The target is a bacterial transporter, and the sequence used here may represent just one of its domains.

Target sequence: MTDADNNNAKSELKSNSQPNNPLHGVKLDDIVTYLEDKYGWEELGSRINIRCFTHDPSVKSSLKFLRRTPWAREKVERLYLKSIR

The binding site is mostly helical. It centres on a stretch in which the target's acidic D29, D30 and D37 lie alongside T33 and Y34, with V59, K60, Y80 and a short loop adding further surface. The binder is a nanobody (VHH) of 126 residues.

Starting design: AVQLQASGGGFVQPGGSLRLSCAASGFTFDIAIMGWFRQAPGKEREFVSAINHNGGKIYYADSVKGRFTISRDNSKNTVYLQMNSLRAEDTATYYCARILSLPRGGTVSLDEVSVWGQGTQVTVSS

This is the structural model for those sequences.
Amino acid sequence: MTDADNNNAKSELKSNSQPNNPLHGVKLDDIVTYLEDKYGWEELGSRINIRCFTHDPSVKSSLKFLRRTPWAREKVERLYLKSIR
Amino acid sequence: AVQLQASGGGFVQPGGSLRLSCAASGFTFDIAIMGWFRQAPGKEREFVSAINHNGGKIYYADSVKGRFTISRDNSKNTVYLQMNSLRAEDTATYYCARILSLPRGGTVSLDEVSVWGQGTQVTVSS
């Protein structure tokens, strides 16, 4: 697994509070709820290999981790944007 | 600000029908899990029904299965509860809710609710 994909669109997806951010108005809560409902924890963990998705996952524990872990949040937000086309 | 505005409550005779509506604003409704809960006077709030973002997963409390139907219209940011064959025990305040995750056993814990609506009264009396 490499970090080569981590750099794309980082500056464009930093914050959902900026006016021309494609995530404007979208809460991280909603993103995690949607992704888990769409993929399930097992598939979600295989797409983004982070412990909050693979070890006793829950929406609440995932939100706690993602809010303090910008690189993981960016991966999650990027997957969300791909998933809604 | 996130708001859930439930409506459609009223008085109905046993065996009658009502349709509740819940208009949502302040969040991305199209990706949210929505549900209905109810609370009778002197009782704890209890789960009624939940529906995922596209209607592909729908759950009901055992007490309402076959009588109540949850649905949603994402173009109107609205979730509905069609209540048929109403009984006196269905009398309660009905609350629309945004839910963090779907139930494992078909019942959503109150701890999974992130936003509560104001509620609408349903009274079933002869």

Residues are numbered sequentially along each chain, not by an antibody scheme. All structures and outcomes are computed rather than measured, with each substitution judged by its predicted interface. Every mutant is made from, and compared with, the best design so far, called the current lead.

## Mutant 1: N52P

N52P, in CDR2, gives a poorer predicted binder than the starting design. The asparagine rests against target D37 and forms a hydrogen bond with it, whereas the proline mutant cannot be placed reliably on the target. Proline has no hydrogen-bond donor and also restricts the backbone, so either the missing bond or a change in loop shape could be responsible.

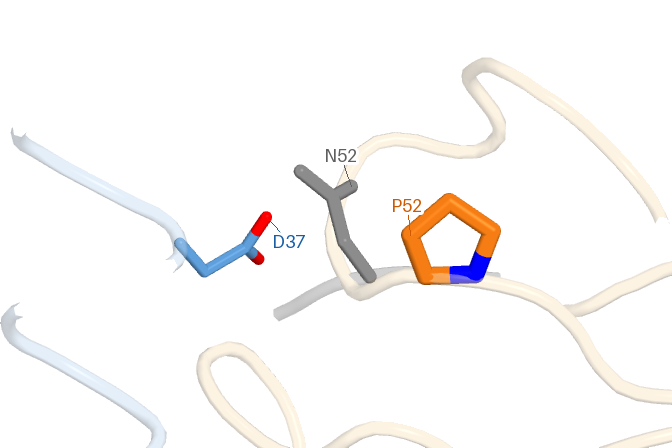
N52P beside target D37, with the old side chain in gray, the new one in orange and target residues in blue, as in all close-ups. In every panel, a dashed line is a polar contact in that particular model; only those that persist from model to model count as bonds in the text.

## Mutant 2: I33H

Computed binding goes down with I33H in CDR1. The isoleucine lies against target T33, and no dependable binding mode emerges once histidine replaces it. A flat, polar ring is probably a poor substitute for a branched aliphatic side chain at this contact.

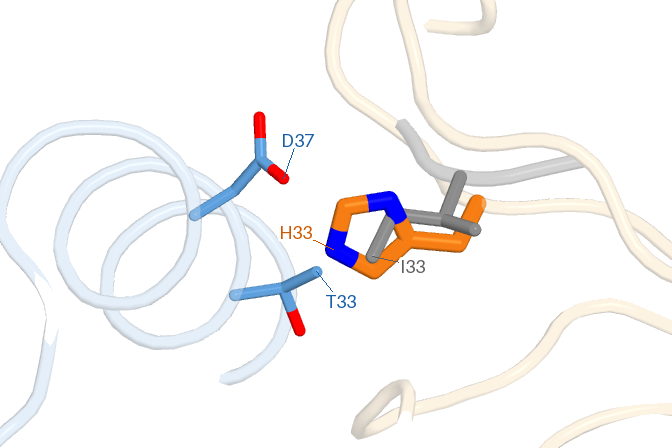
I33H shown with target T33 and D37.

## Mutant 3: I31Y

The CDR1 substitution I31Y ranks lower than the starting design. Binder I31 nestles among target D30, Y34 and Y80, where it can offer nonpolar surface to the aromatic rings. The tyrosine mutant has no well-defined position on the target, which suggests that its longer, hydroxyl-tipped side chain fits this patch less well.

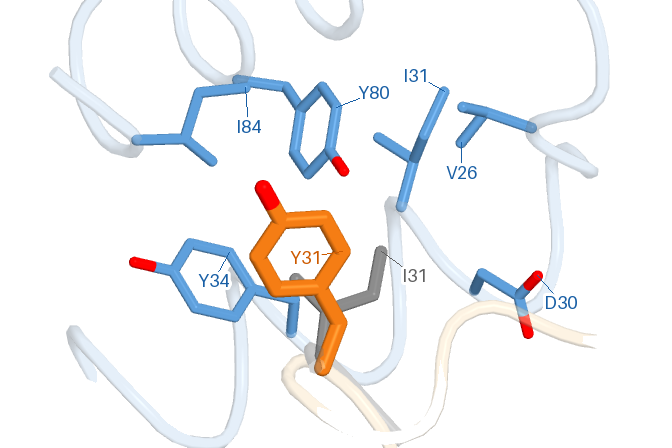
Binder I31Y among target residues including D30, Y34 and Y80.

## Mutant 4: I31E

At the same position, I31E is predicted to destabilize the complex. The isoleucine's packing against target D30, Y34 and Y80 gives way to an uncertain arrangement. Glutamate would bring a negative charge close to D30 and would be costly to shield from water beside the tyrosines, and both effects may contribute.

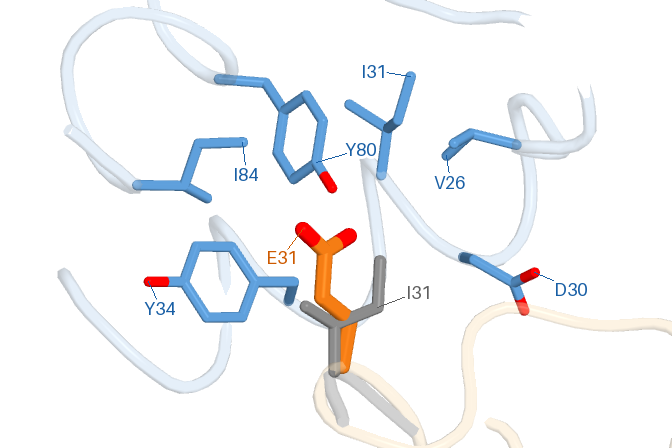
Binder I31E overlaid on the starting design's pose, near target D30, Y34 and Y80.

## Mutant 5: L100F

With L100F in CDR3, the nanobody is expected to be a weaker binder. The leucine side chain leans on target V59 and K60, while its backbone forms a hydrogen bond to target T33. The phenylalanine mutant is not docked with confidence. Since it keeps both the hydrophobic character and the backbone groups, the contacts offer no clear explanation.

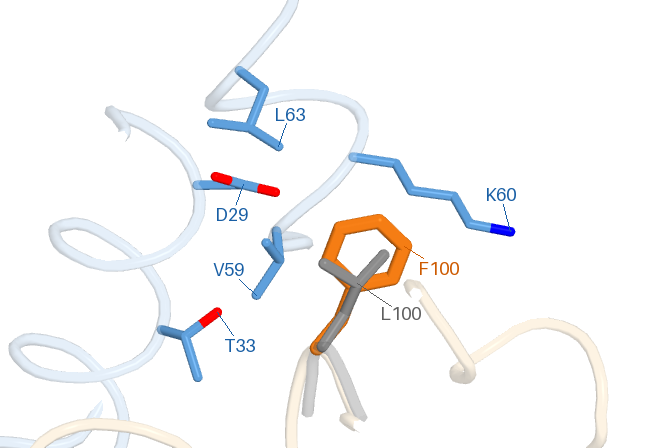
L100F with nearby target residues, including T33, V59 and K60.

## Mutant 6: H53W

H53W, in CDR2, ranks lower, and the starting design remains the current lead. Here the histidine sits against target Y34 and is hydrogen-bonded to target D37. With tryptophan, the model settles on no reliable complex, perhaps because the fused rings need more room than is available beside Y34.

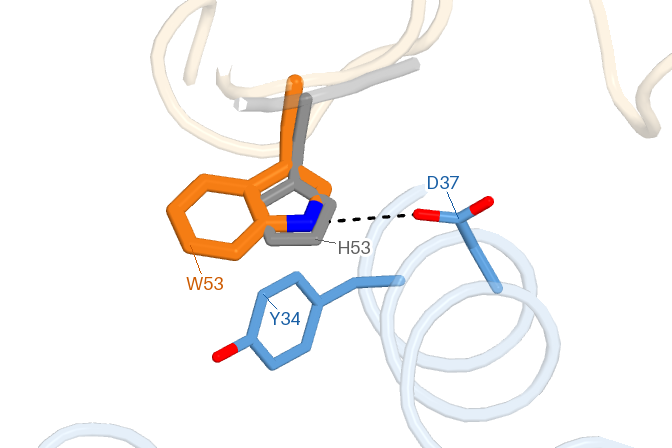
H53W next to target Y34 and D37.

## Mutant 7: K57R

K57R, in CDR2, gives a better predicted binder and becomes the current lead. The lysine forms a salt bridge with target D37 and a hydrogen bond to that residue's backbone. Arginine keeps the salt bridge without the backbone bond, and elsewhere binder S101 gains a hydrogen bond to target E36. The broad, planar guanidinium group is well suited to pairing with a carboxylate, and it may seat the nanobody in a way that also helps CDR3 engage the helix.

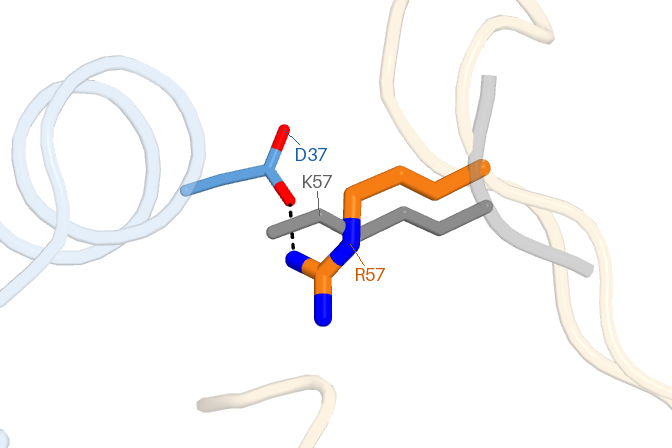
K57R alongside target D37.

## Mutant 8: H53W with R57 present

When H53W is made in the lead carrying R57, computed binding goes down sharply. In this lead, H53 still rests on target Y34 but no longer has its hydrogen bond to target D37. The tryptophan mutant again lacks a trustworthy placement. Loss of that bond therefore cannot account for both results, and a poor fit of the larger ring is the likelier common cause.

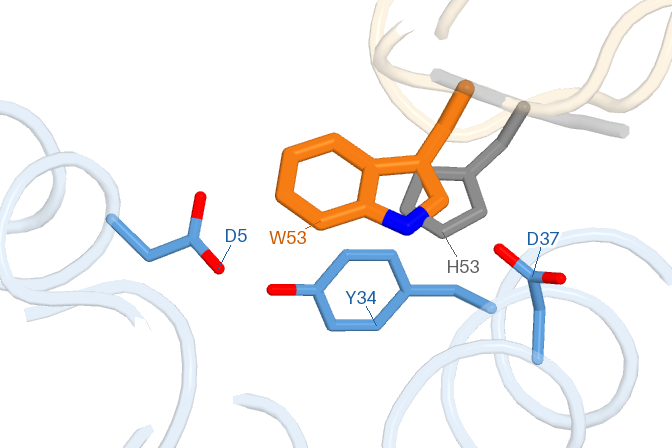
H53W shown with target D5, Y34 and D37.

## Mutant 9: L100Y

L100Y ranks about level with the current lead and is not carried forward. Tyrosine reproduces the leucine's contacts, with a backbone hydrogen bond to target T33 and packing against target V59 and K60. The position can evidently hold an aromatic ring in the model. The contrast with L100F could reflect either the hydroxyl group or the presence of R57, as the two mutants come from different leads.

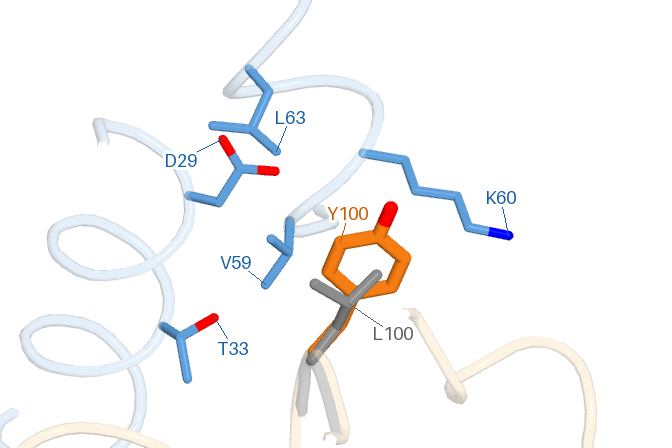
L100Y among target residues including T33, V59 and K60.

## Mutant 10: R98H

The CDR3 substitution R98H is predicted to destabilize the complex severely. In the current lead, the arginine forms salt bridges with target D29 and D30, while the mutant yields no credible interface. Histidine is shorter and mostly uncharged at neutral pH, so it probably lacks both the reach and the charge to pair with these acids.

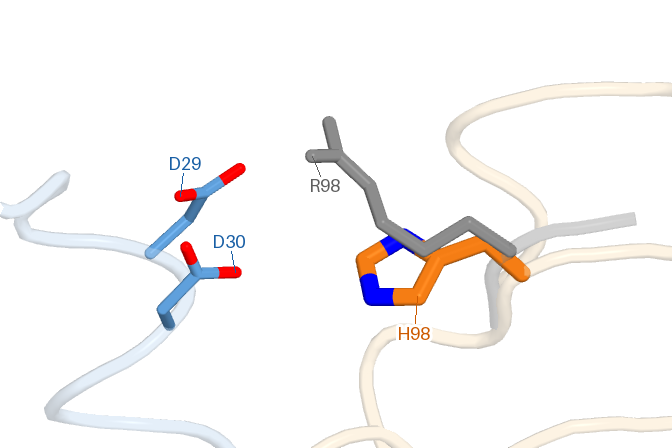
R98H beside target D29 and D30.

## Mutant 11: L100H

L100H makes a much poorer predicted binder. The leucine's contacts with target T33, V59 and K60 have no dependable counterpart in the mutant, whose orientation is unresolved. Size alone is an unlikely cause, given that tyrosine is accommodated in the same lead. More plausibly, the polar imidazole is a poor partner for V59 and the hydrocarbon portion of K60.

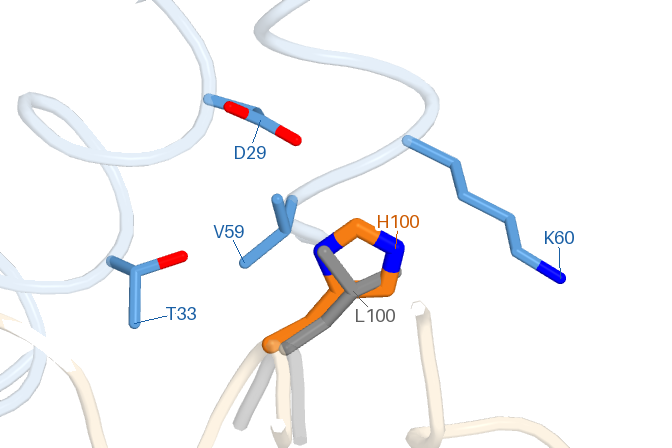
L100H with target D29, T33, V59 and K60.

## Mutant 12: L100N

L100N ranks far lower than the current lead. Asparagine is close to leucine in size and could in principle keep the backbone bond to target T33, yet no convincing complex is obtained. Together with the histidine result, this suggests that the side chain must present enough nonpolar surface to target V59 and K60.

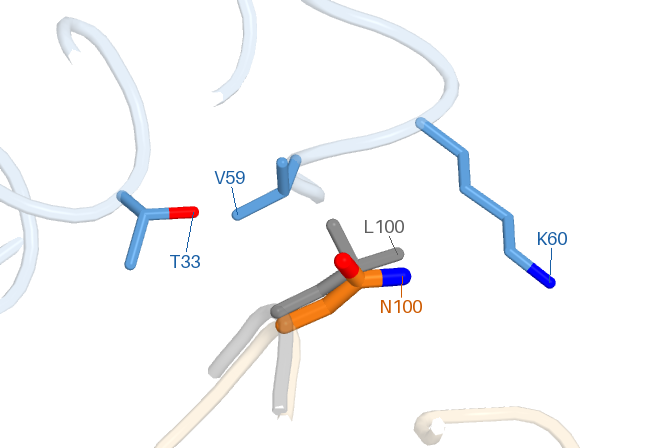
L100N superimposed on the lead's pose, with target T33, V59 and K60.

## Mutant 13: N52H

The CDR2 mutant N52H is expected to be a far weaker binder. The asparagine's close, hydrogen-bonded contact with target D37 is replaced by an ill-defined binding mode. Histidine can also donate a hydrogen bond, but from a bulkier group with different geometry. As neither it nor proline serves here, the compact amide appears particularly well matched to D37.

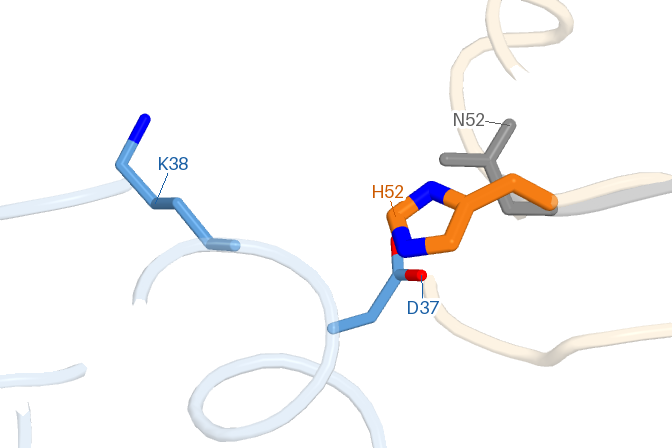
N52H laid onto the lead's pose, near target D37 and K38.

## Mutant 14: I99N

Computed binding falls steeply with I99N in CDR3. The isoleucine only grazes target T33, so direct contact does little to explain why the mutant cannot be positioned with any certainty. One possibility is that I99 supports the loop conformation that presents its neighbours, binder R98 and L100, to the target.

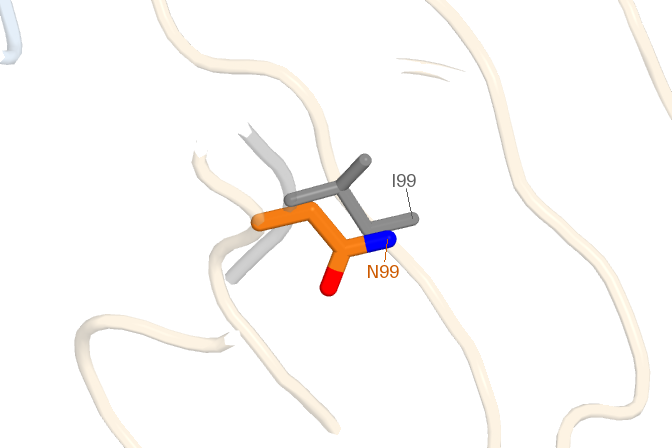
I99N, with no target residue close enough to be drawn.

## Mutant 15: I31R

I31R, in CDR1, is a much poorer predicted binder than the current lead. Isoleucine fits against target D30, Y34 and Y80, whereas the arginine mutant finds no reliable seat, despite a charge that might complement D30. Tyrosine, glutamate and arginine all rank lower at this position, which points to a preference for compact, nonpolar packing.

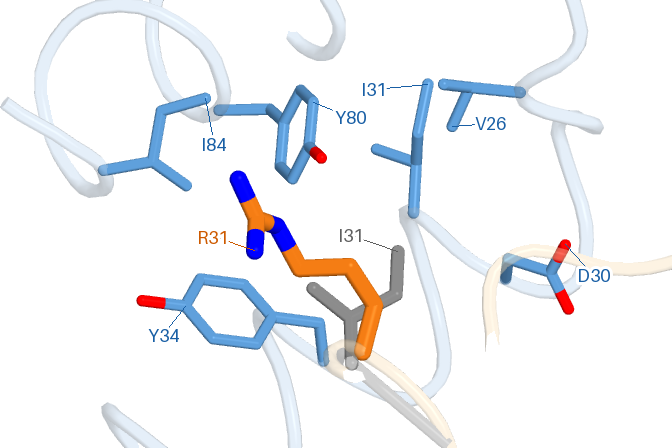
Binder I31R overlaid on the lead's pose, near target D30, Y34 and Y80.

## Mutant 16: R57Y

R57Y, in CDR2, is predicted to destabilize the complex greatly. It removes the arginine's salt bridge with target D37, and the resulting model is too uncertain to assign new contacts. Both lysine and arginine pair with this aspartate, so positive charge on a long, flexible side chain is probably what tyrosine fails to supply.

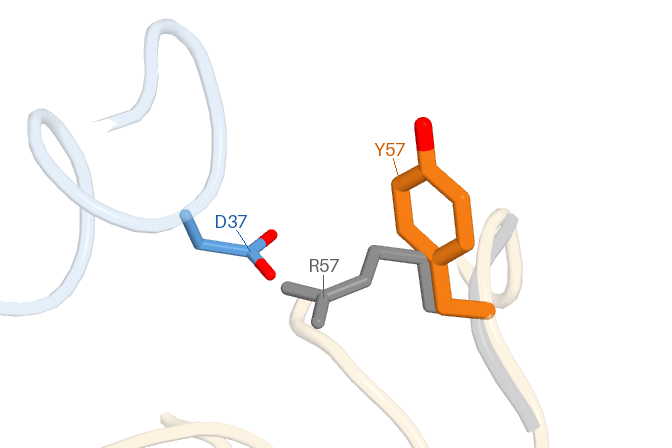
R57Y superimposed on the lead's pose, beside target D37.

## Mutant 17: F27M

Computed binding goes up with F27M in CDR1, and the substitution joins K57R in the current lead. The phenylalanine makes only glancing contact with target D30, and methionine has no persistent contact with the target, so the contacts do not explain the gain. A more flexible hydrophobic side chain may let CDR1 settle more favorably, although this is conjecture.

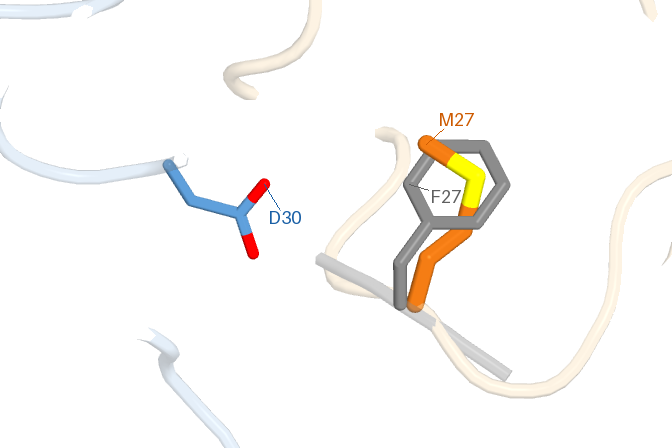
F27M shown with target D30.

## Mutant 18: I33F

With I33F in CDR1, the nanobody ranks far lower. In the current lead, the isoleucine is tucked against target T33 and D37, and no secure docking is found with phenylalanine. Because this ring is nonpolar, hydrophobicity alone seems insufficient. The results for histidine and phenylalanine together suggest that the size and branched shape of isoleucine matter.

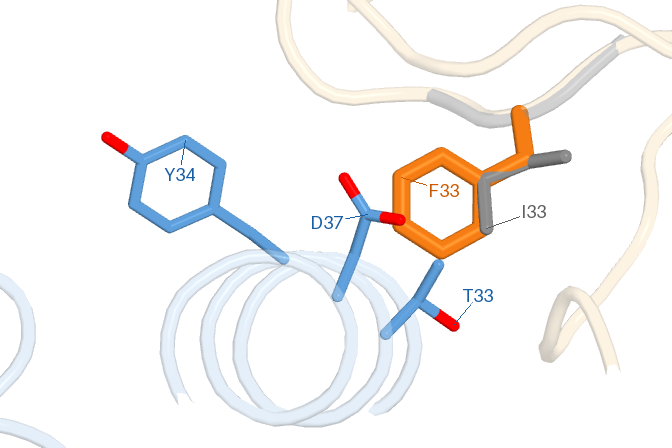
I33F laid onto the lead's pose, with target T33, Y34 and D37.

## Mutant 19: T28A

T28A, in CDR1, is predicted to stabilize the complex and is carried forward. Threonine forms a hydrogen bond to the backbone of target G25, whereas alanine just brushes target G25, V26 and D30. The gain is not obvious from these contacts. A hydrogen bond at the rim of an interface may be worth little in competition with water, and the smaller side chain may sit more easily against the target's loop.

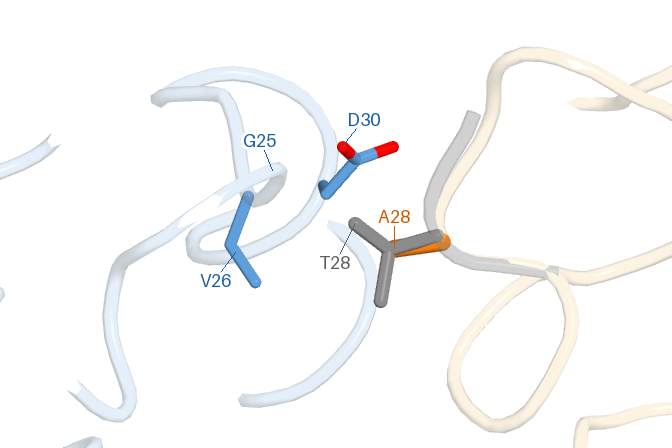
T28A beside target G25, V26 and D30.

## The final design and what the target favors

The best design overall is F27M/T28A/K57R, a far better predicted binder than the starting design, and its interface is modelled with confidence.

Final design: AVQLQASGGGFVQPGGSLRLSCAASGMAFDIAIMGWFRQAPGKEREFVSAINHNGGRIYYADSVKGRFTISRDNSKNTVYLQMNSLRAEDTATYYCARILSLPRGGTVSLDEVSVWGQGTQVTVSS

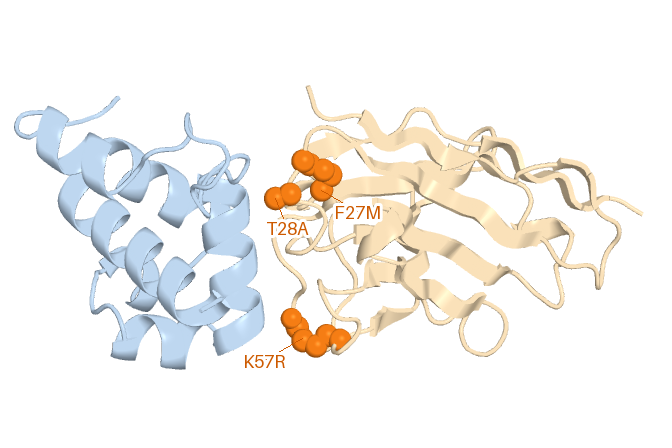
The whole final complex, with the target in pale blue, the binder in pale orange and the side chains that differ from the start as orange spheres.

The predictions favor a binder that places positive charge at both ends of the target's acidic helical stretch. Binder R98 pairs with target D29 and D30, and binder position 57 pairs with target D37, where arginine ranks above lysine. A small amide at binder position 52 also engages D37. Hydrogen bonds from binder S101 to target E36 and from the backbone of binder D111 to target K60 complete the polar contacts, although neither binder position is varied here.

Around these polar anchors, the predictions favor closely fitted packing. Isoleucine is preferred at binder position 31, against target D30, Y34 and Y80, and at position 33, against target T33 and D37. Histidine suits position 53, beside target Y34. Position 100 takes leucine or, about equally with R57 present, tyrosine against target V59 and K60. At the margins, the preferred binder residues are M27, A28 and I99, even though they make little or no contact.

The substitutions to avoid, on these predictions, are those that remove the charge at binder position 57 or 98, put rings at 31 or 33, or bring either charge to 31. Also disfavored are proline or histidine at 52, tryptophan at 53, asparagine at 99, and histidine or asparagine at 100, as is phenylalanine at 100 in the starting design.